Student: The target is Protein yippee-like, from Mesangiospermae.

Target sequence: MEEVNGLRLYCCSNCRNHVALHDDVISKAFQGKSGRAFLFGHALNVSVGSKEDRELMTGLHTVADVYCSDCKQVLGWKYERAYEESQKYKEGKFVLEKAKIVRENCY

Starting antibody Fv, numbered sequentially along each chain: VH: EVQLVQSGAEVKKPGSSVKVSCKASGGNFRKLSISWVRQAPGQGLEWMGGIDIIFGTTNYAQKFQGRVTITADESTSTAYMELSSLRSEDTAVYYCARLRYVSPSTFDSWGQGTLVTVSS VL: NFMLTQPHSVSESPGKTVTISCTRSSGNVRVYSVYWYQQRPGSAPTTVIYRNTNRPSGVPDRFSGSIDSSSNSASLTISGLKTEDEADYYCQSSDDSFYYIVFGGGTKLTVL

A model of the two together, with the target as the first chain:
């Protein structure tokens, strides 16, 4: 499929499964437990875990862990609900931690 | 319910640092957001910064950027605020608090306060 | 950055009603929620209103919160004033775009 230059992708750092499109990045100004994190409009080949309520400086959110569907590495979280009106733009969107994704050697 | 208990009062010299602890009990520490707020004698409340424990994310008020460090230790359910290069103007009561969240069944989630006195 | 402006002091007699205002200088008060705290002398603050209008369990229903989009302000209303309500009251809000929290300057309530 080289005749199609592949979509610019992010892949699971552990197993190289395709987990996000570069063009789906909304913001690179997020942070997670392992450091910098990116907000994506969509994620690929992921499983979404149980919903949990969590306190953030931006208010109460309902989030769920996001796993690589192949290797089950935790990649980040999904915002299921935001209780502050200013934060509702995050609902349905995915934060993937930069340390958990790569742009090289994707399969 | 979560209870926040802070370390005791401290007397410090100008130029030194202070590290105040805030131990959370009775809840899930990992899911908390802990802010630090100070109050100089006779003055109002001033937000210094905070940490979202679950993500390890810190944010600091511009006034304190470069002098304040906020950390958390999940194994002891304790948050810390360290303020360096102390001046007499830093004499205040320092609080830890859950500022942007209160469950409908809870009451106050402020620590008792820690007096830090900066004097020569 | 933004400011929250409160009156420096208010006073009223027991049994009466007082309203403490909190005006936000920029950004819509409907978007950025307001929290209210009571601080008695020598004590830590306690939450009396969260997310504009909600009371934590244990806060009397004579405490109520409201917002007014036209004046870009929030209000704490205390009815049936009691002498134990004498305290400092602070509003708090945020600018979530910068993860930044701001307190109002505080209002001293005197119950005469």
């Amino acid at each position: 499929m080289e005749e199609v230059n592949g979509l610019r992708l992010y892949c699971c750092s552990n197993c190289r499964n395709h987990v996000a499109l570069h063009d789906d990045v909304i913001s690179k100004a997020f942070q997670g437990k392992s450091g910098r994190a990116f907000l994506f409009g969509h994620a690929l080949n992921v499983s979404v875990g149980s919903k949990e309520d969590r306190e953030l400086m931006t208010g109460l959110h309902t989030v769920a862990d996001v796993y690589c569907s192949d290797c089950k590495q935790v990649l980040g979280w999904k915002y299921e609900r935001a209780y502050e009106e200013s934060q509702k733009y995050k609902e349905g969107k995915f934060v993937l931690e930069k340390a958990k994704i790569v742009r090289e050697n994707c399969y | 319910e979560v209870q926040l208990v802070q370390s005791g009062a401290e007397v410090k010299k100008p130029g030194s640092s202070v590290k105040v602890s805030c131990k959370a009990s009775g809840g899930n520490f990992r899911k908390l957001s802990i802010s630090w707020v100070r109050q100089a004698p006779g003055q109002g409340l001033e937000w210094m910064g905070g940490i979202d424990i679950i993500f390890g994310t810190t944010n600091y008020a511009q006034k304190f950027q470069g002098r304040v460090t906020i950390t958390a230790d999940e194994s002891t359910s304790t948050a810390y605020m360290e303020l360096s290069s102390l001046r007499s103007e830093d004499t205040a009561v320092y609080y830890c608090a859950r500022l942007r969240y209160v469950s409908p069944s809870t009451f106050d989630s402020w620590g008792q306060g820690t007096l830090v006195t900066v004097s020569s | 950055n933004f400011m929250l402006t409160q009156p420096h002091s208010v006073s009223e007699s027991p049994g009466k009603t007082v309203t403490i205002s909190c005006t936000r200088s920029s950004g819509n008060v409907r978007v950025y929620s307001v929290y209210w705290y009571q601080q008695r002398p020598g004590s830590a603050p306690t939450t009396v209103i969260y997310r504009n209008t909600n009371r934590p369990s244990g806060v009397p229903d004579r405490f109520s919160g409201s917002i007014d989009s036209s004046s870009n302000s929030a209000s704490l209303t205390i009815s049936g004033l009691k002498t134990e309500d004498e305290a400092d009251y602070y509003c708090q809000s945020s600018d979530d775009s910068f993860y930044y929290i701001v307190f109002g300057g505080g209002t001293k309530l005197t119950v005469l």

Tutor: All structures and outcomes here come from computation, not from experiment.

Student: What happens with Y to I at heavy position 101 and D to S at heavy 108?

Tutor: Predicted binding is weaker than for the starting design, which stays our reference. Heavy Y101 rests against target E55, which isoleucine hardly reaches, and two light-chain contacts with target E84 disappear. Heavy 108 makes no lasting contact, so the missing ring is the likelier cause.

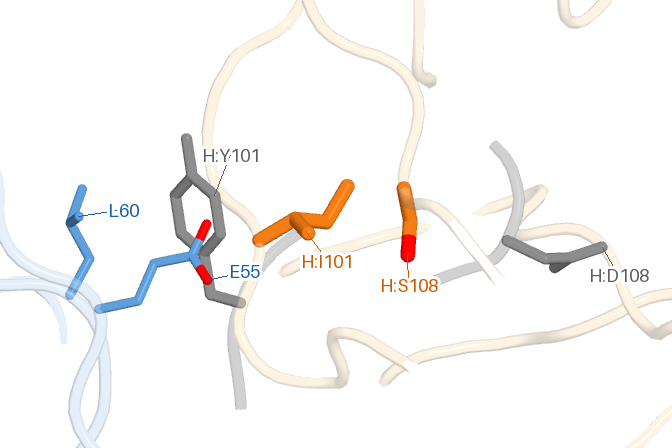
Heavy Y101 to I and D108 to S with target E55 and L60, showing old side chains in gray, new ones in orange and the target in blue. Only one of the repeated predictions is pictured each time, with dashes for its possible hydrogen bonds; the description keeps to bonds found in a majority of the models.

Student: And F to Y at heavy 55, with V to D at heavy 102?

Tutor: This mutant is far less likely to bind, by the model. In the reference, heavy F55 in CDR-H2 lies against target G32, L56 and W77, while heavy V102 has no regular partner. The mutant cannot be placed reliably, so contacts offer no explanation.

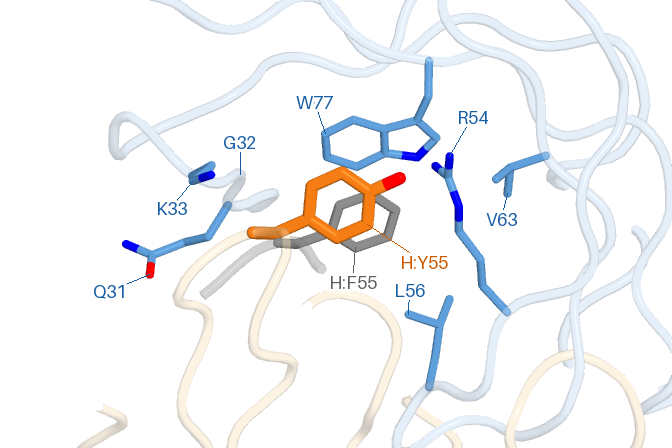
Heavy F55 to Y, overlaid on the reference pose near target G32, L56 and W77.

Student: What about F to T at heavy 55 and R to N at light 30?

Tutor: Predicted binding is about the same, and the reference stays. Threonine keeps the contact with target G32 but loses L56 and W77, and either residue at light 30 only grazes target E85. The contacts don't explain why losing the ring costs so little.

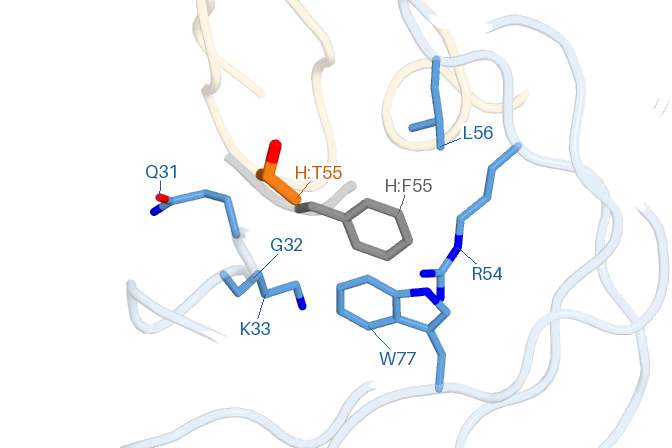
Heavy F55 to T beside target G32, L56 and W77.

Student: Next, R to K at heavy 30 and N to W at heavy 59?

Tutor: The modelled interaction gets much weaker, with no dependable pose. In the reference, heavy R30 holds no lasting contact and heavy N59 just brushes target M57. Lysine preserves the charge, so tryptophan's bulk is the more plausible problem.

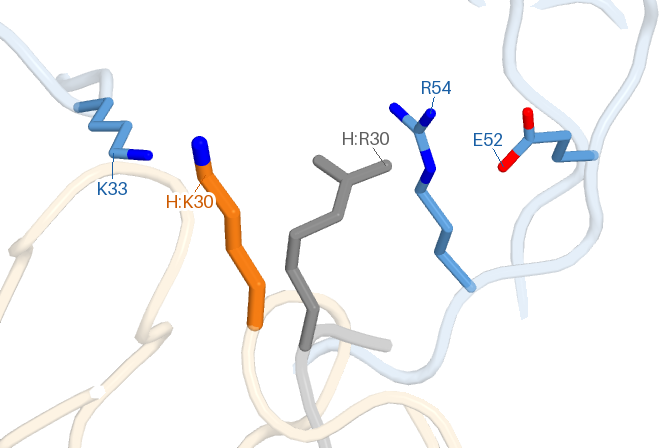
Heavy R30 to K, overlaid on the reference pose near target K33, E52 and R54.

Student: How about L to I at heavy 32 and Y to R at heavy 101?

Tutor: That is inferior by the score. Heavy 32 remains marginal, arginine loses the ring's packing against target E55, and the salt bridge from heavy K31 to target E52 breaks. A positive charge near glutamate apparently cannot replace a flat ring.

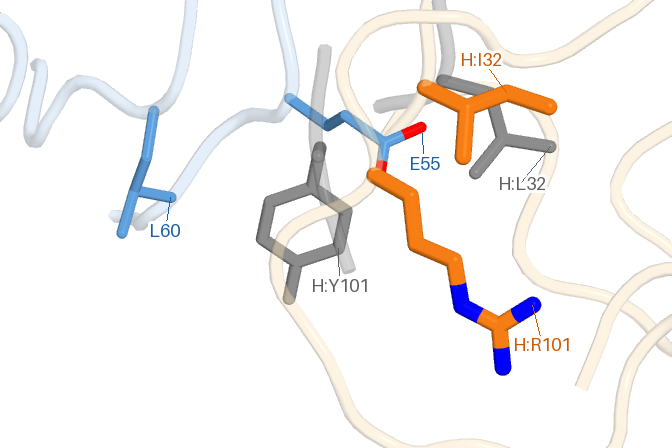
Heavy Y101 to R and L32 to I with target E55 and L60.

Student: What does F to Y at heavy 55 do alongside F to T at heavy 107?

Tutor: Predicted binding is stronger, and this mutant becomes the reference. Tyrosine retains the packing against target G32, L56 and W77 and adds a hydrogen bond to target R54, presumably through its hydroxyl. Light R51 also bonds to the backbone of target Y83. Heavy 107 has no stable contact but could contribute indirectly. The earlier loss with this same tyrosine now points toward the aspartate at heavy 102.

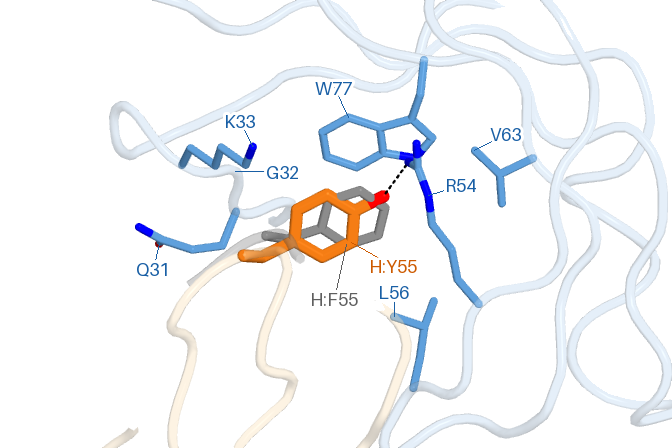
Heavy F55 to Y among target G32, R54, L56 and W77.

Student: Then S to H at heavy 33 and Y to S at heavy 55?

Tutor: The mutant is far inferior by the score and has no trustworthy pose. Heavy S33 fits against target E55 and L56, where histidine may be too large, and serine at heavy 55 removes the ring reaching toward target R54. Either could be responsible.

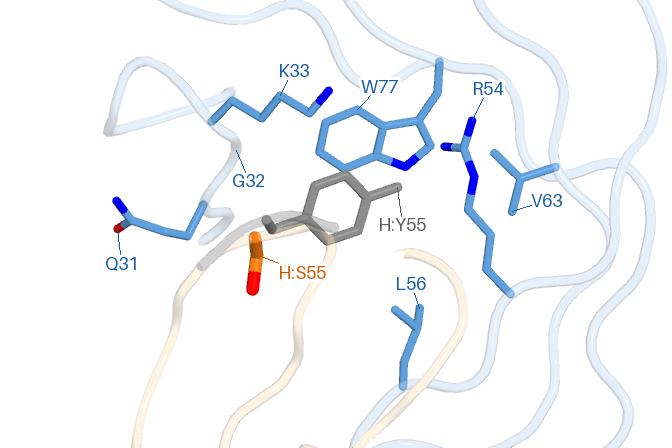
Heavy Y55 to S, overlaid on the reference pose near target R54, L56 and W77.

Student: And Y to W at heavy 55, with N to Y at heavy 59?

Tutor: The modelled interaction gets weaker. Tryptophan adds contact with target K33, and heavy Y59 settles against target M57. However, the hydrogen bond to target R54 goes, as does the salt bridge from heavy R100 to target E84. Extra packing seems not to repay those polar losses.

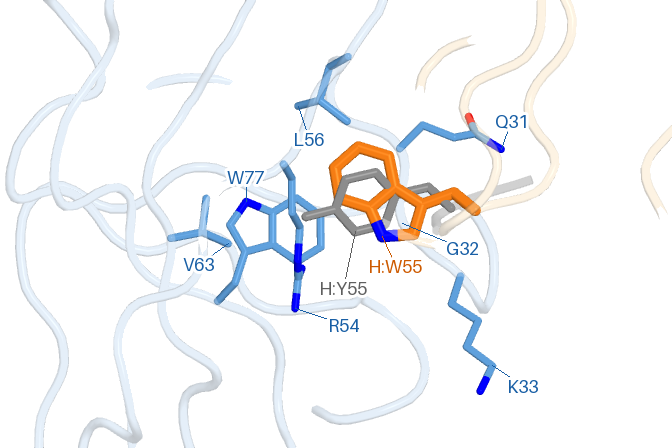
Heavy Y55 to W beside target K33, R54 and W77.

Student: What about N to M at heavy 59 and R to Y at light 51?

Tutor: It is about as likely to bind, by the model, so neither edit is kept. Methionine makes fuller contact with target M57, while tyrosine stays against target Y83 but loses the backbone bond there and the contact with E84. Gains and losses may cancel.

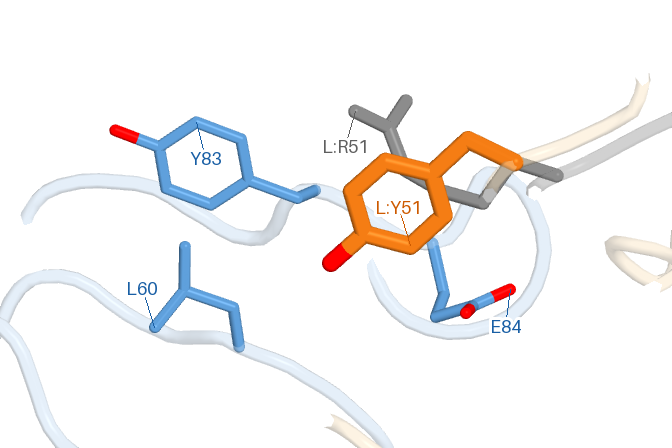
Light R51 to Y beside target Y83 and E84.

Student: How do D to S at heavy 108 and F to G at light 98 fare?

Tutor: The modelled interaction gets stronger, and both edits join the reference. Glycine in CDR-L3 gives up the ring's contact with target S86, which light V31 now touches. Heavy S33 bonds to the backbone of target M57 and heavy N59 leans on that residue, while heavy W47 and light I101 leave it. Heavy 108 still has no steady partner. The loops may settle better, but neither edit can take sole credit.

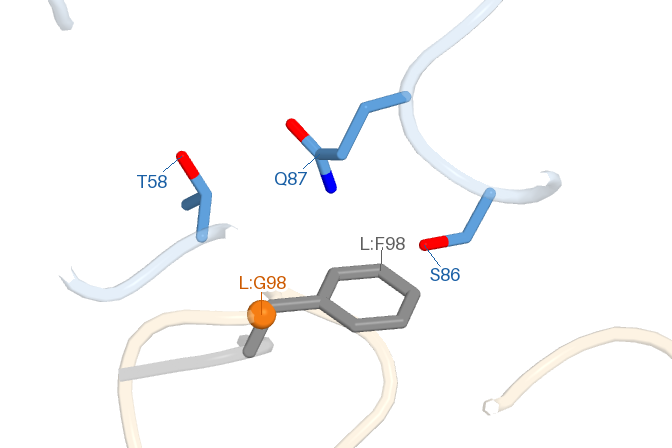
Light F98 to G near target T58, S86 and Q87.

Student: Next, L to Q at heavy 32 and Y to M at heavy 55?

Tutor: Predicted binding is much weaker. Methionine reaches target G32 and W77 but loses L56 and the bond to R54. Glutamine, like leucine, only skims target E55, yet neighboring heavy S33 loses its backbone bond to target M57, so both loops may be disturbed.

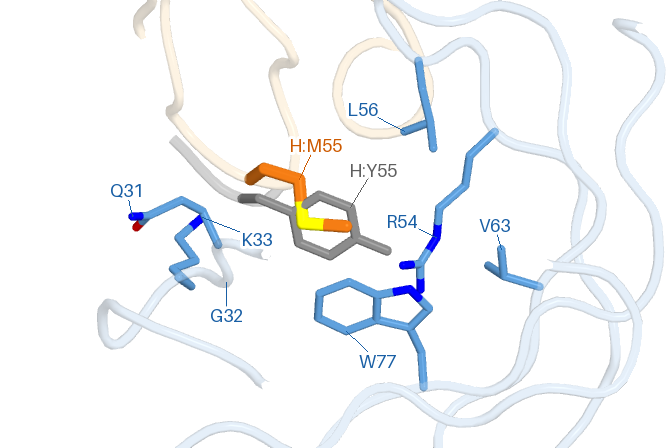
Heavy Y55 to M among target G32, R54, L56 and W77.

Student: And L to Y at heavy 32, with S to H at light 97?

Tutor: By the model, it is less likely to bind. Both marginal positions gain contacts: tyrosine with target E55, and histidine through a backbone hydrogen bond with target Q87. Meanwhile, heavy S33 and N59 lose their holds on target M57, and light R51 leaves target E84, which may matter more.

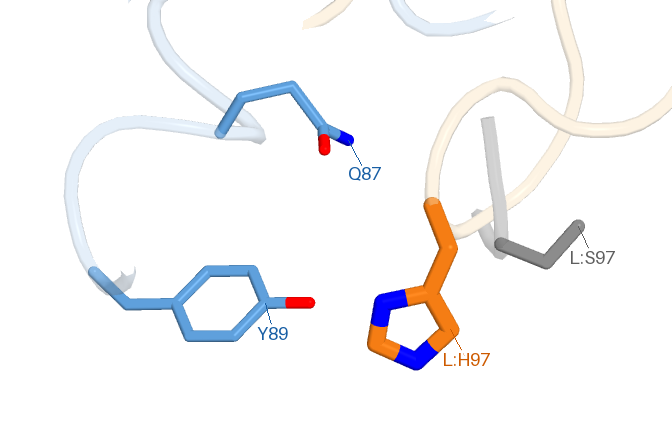
Light S97 to H near target Q87 and Y89.

Student: What happens with Y to F at heavy 55 and T to H at heavy 107?

Tutor: This mutant is inferior by the score. Phenylalanine keeps the packing and adds target K33, but has no hydroxyl for target R54. Heavy S33 also loses its backbone bonds to target E55 and M57. Histidine makes no lasting contact, though an indirect effect is possible.

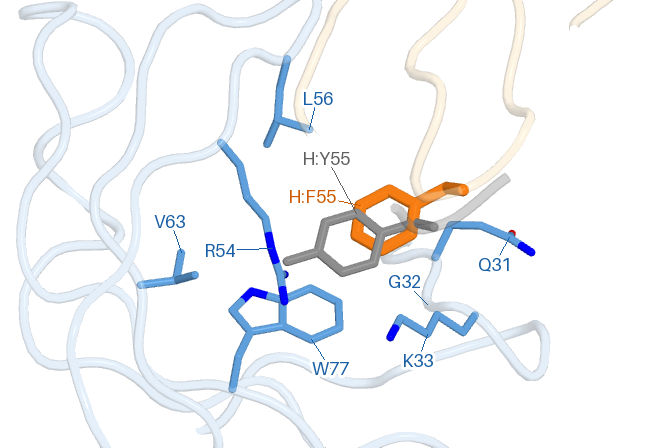
Heavy Y55 to F beside target K33, R54, L56 and W77.

Student: How about S to G at heavy 103 and T to S at heavy 106?

Tutor: The modelled interaction is essentially unchanged, so the reference stands. Neither CDR-H3 position engages the target steadily, before or after. The links from heavy S33 and N59 to target M57 vanish here too, suggesting that their loss alone cannot explain other declines.

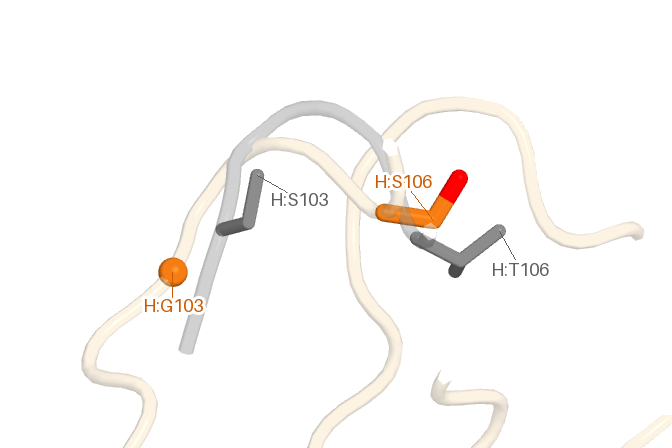
Heavy S103 to G and T106 to S, with no target residue near enough to draw.

Student: Then D to R at heavy 52 and Y to D at heavy 55?

Tutor: Binding is far less likely, by the model, and no reliable pose emerges. Heavy D52 nestles against target L56 and M57 and bonds to the latter's backbone. Long, positive arginine probably fits poorly there, while aspartate at heavy 55 would put a charge beside hydrophobic side chains.

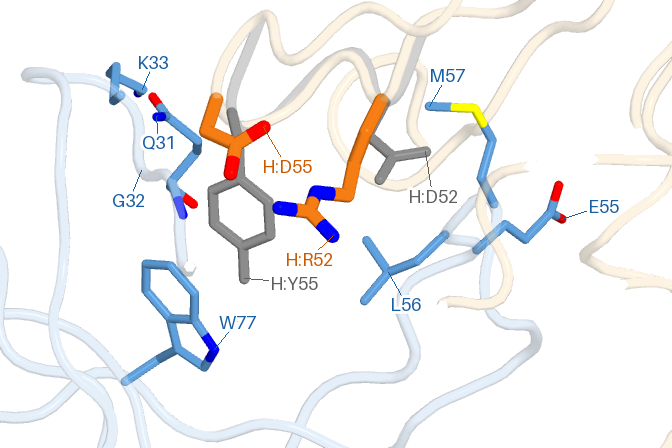
Heavy D52 to R and Y55 to D, overlaid on the reference pose near target L56, M57 and W77.

Student: What about G to Y at heavy 50 and S to I at light 97?

Tutor: Predicted binding is weaker. Tyrosine presses against target M57, which glycine scarcely met, and heavy N59 loses that contact. Isoleucine gives up serine's faint touch on target T58 and Q87. Light D96 and Y99 gain contacts, however, so the cause is unclear.

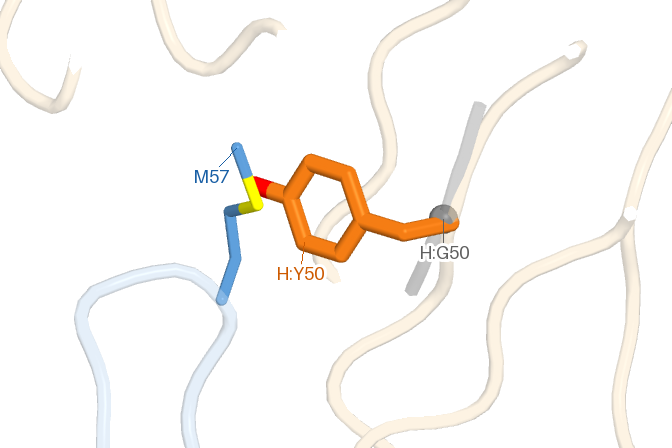
Heavy G50 to Y beside target M57.

Student: And Y to F at heavy 55, with S to D at heavy 108?

Tutor: The modelled interaction gets weaker. The ring still packs, but the hydrogen bond to target R54 again disappears. That supports a role for the hydroxyl, although the restored aspartate, without any stable target contact, could also contribute.

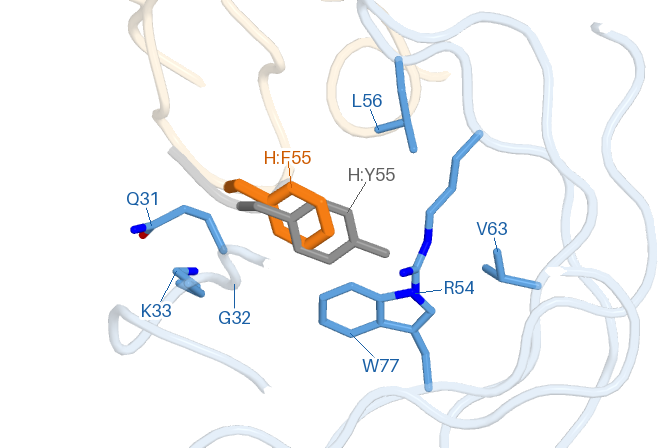
Heavy Y55 to F among target G32, K33, R54 and W77.

Student: Which design is best overall?

Tutor: The current reference, whose predicted binding is far stronger than at the start. It carries F to Y at heavy 55, F to T at heavy 107, D to S at heavy 108 and F to G at light 98.

Its sequence: VH: EVQLVQSGAEVKKPGSSVKVSCKASGGNFRKLSISWVRQAPGQGLEWMGGIDIIYGTTNYAQKFQGRVTITADESTSTAYMELSSLRSEDTAVYYCARLRYVSPSTTSSWGQGTLVTVSS VL: NFMLTQPHSVSESPGKTVTISCTRSSGNVRVYSVYWYQQRPGSAPTTVIYRNTNRPSGVPDRFSGSIDSSSNSASLTISGLKTEDEADYYCQSSDDSGYYIVFGGGTKLTVL

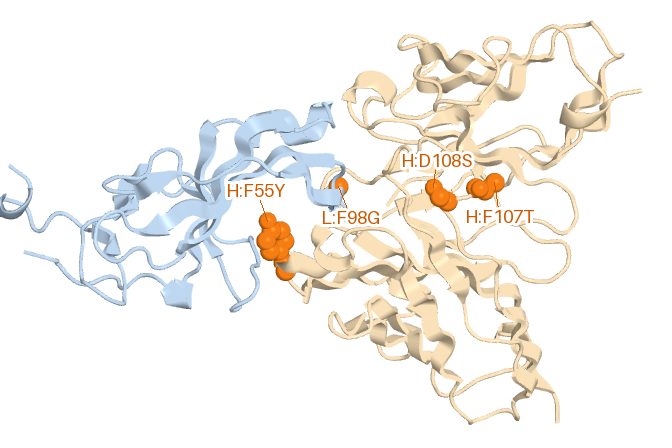
The final complex, with the target pale blue, the binder pale orange and side chains that differ from the start as orange spheres.

Student: So what does this target want from a binder?

Tutor: The predictions favor tyrosine at heavy 55, with its ring against target G32, L56 and W77 and a hydrogen bond to R54. Along target E52 to M57, they favor keeping positive heavy K31 and R98 for the glutamates, small heavy S33 and D52 for backbone bonds, and aromatic heavy Y101 for packing. Target E84 suits positive heavy R100 and the hydroxyls of light S33 and Y35. Small residues at heavy 107, heavy 108 and light 98 accompany the gains. Since the edits come in pairs, individual preferences remain inferences, but the predictions argue against aspartate at heavy 102, charge reversal at heavy 52, large rings at heavy 33, 50 or 59, and trading polar contacts for bulk.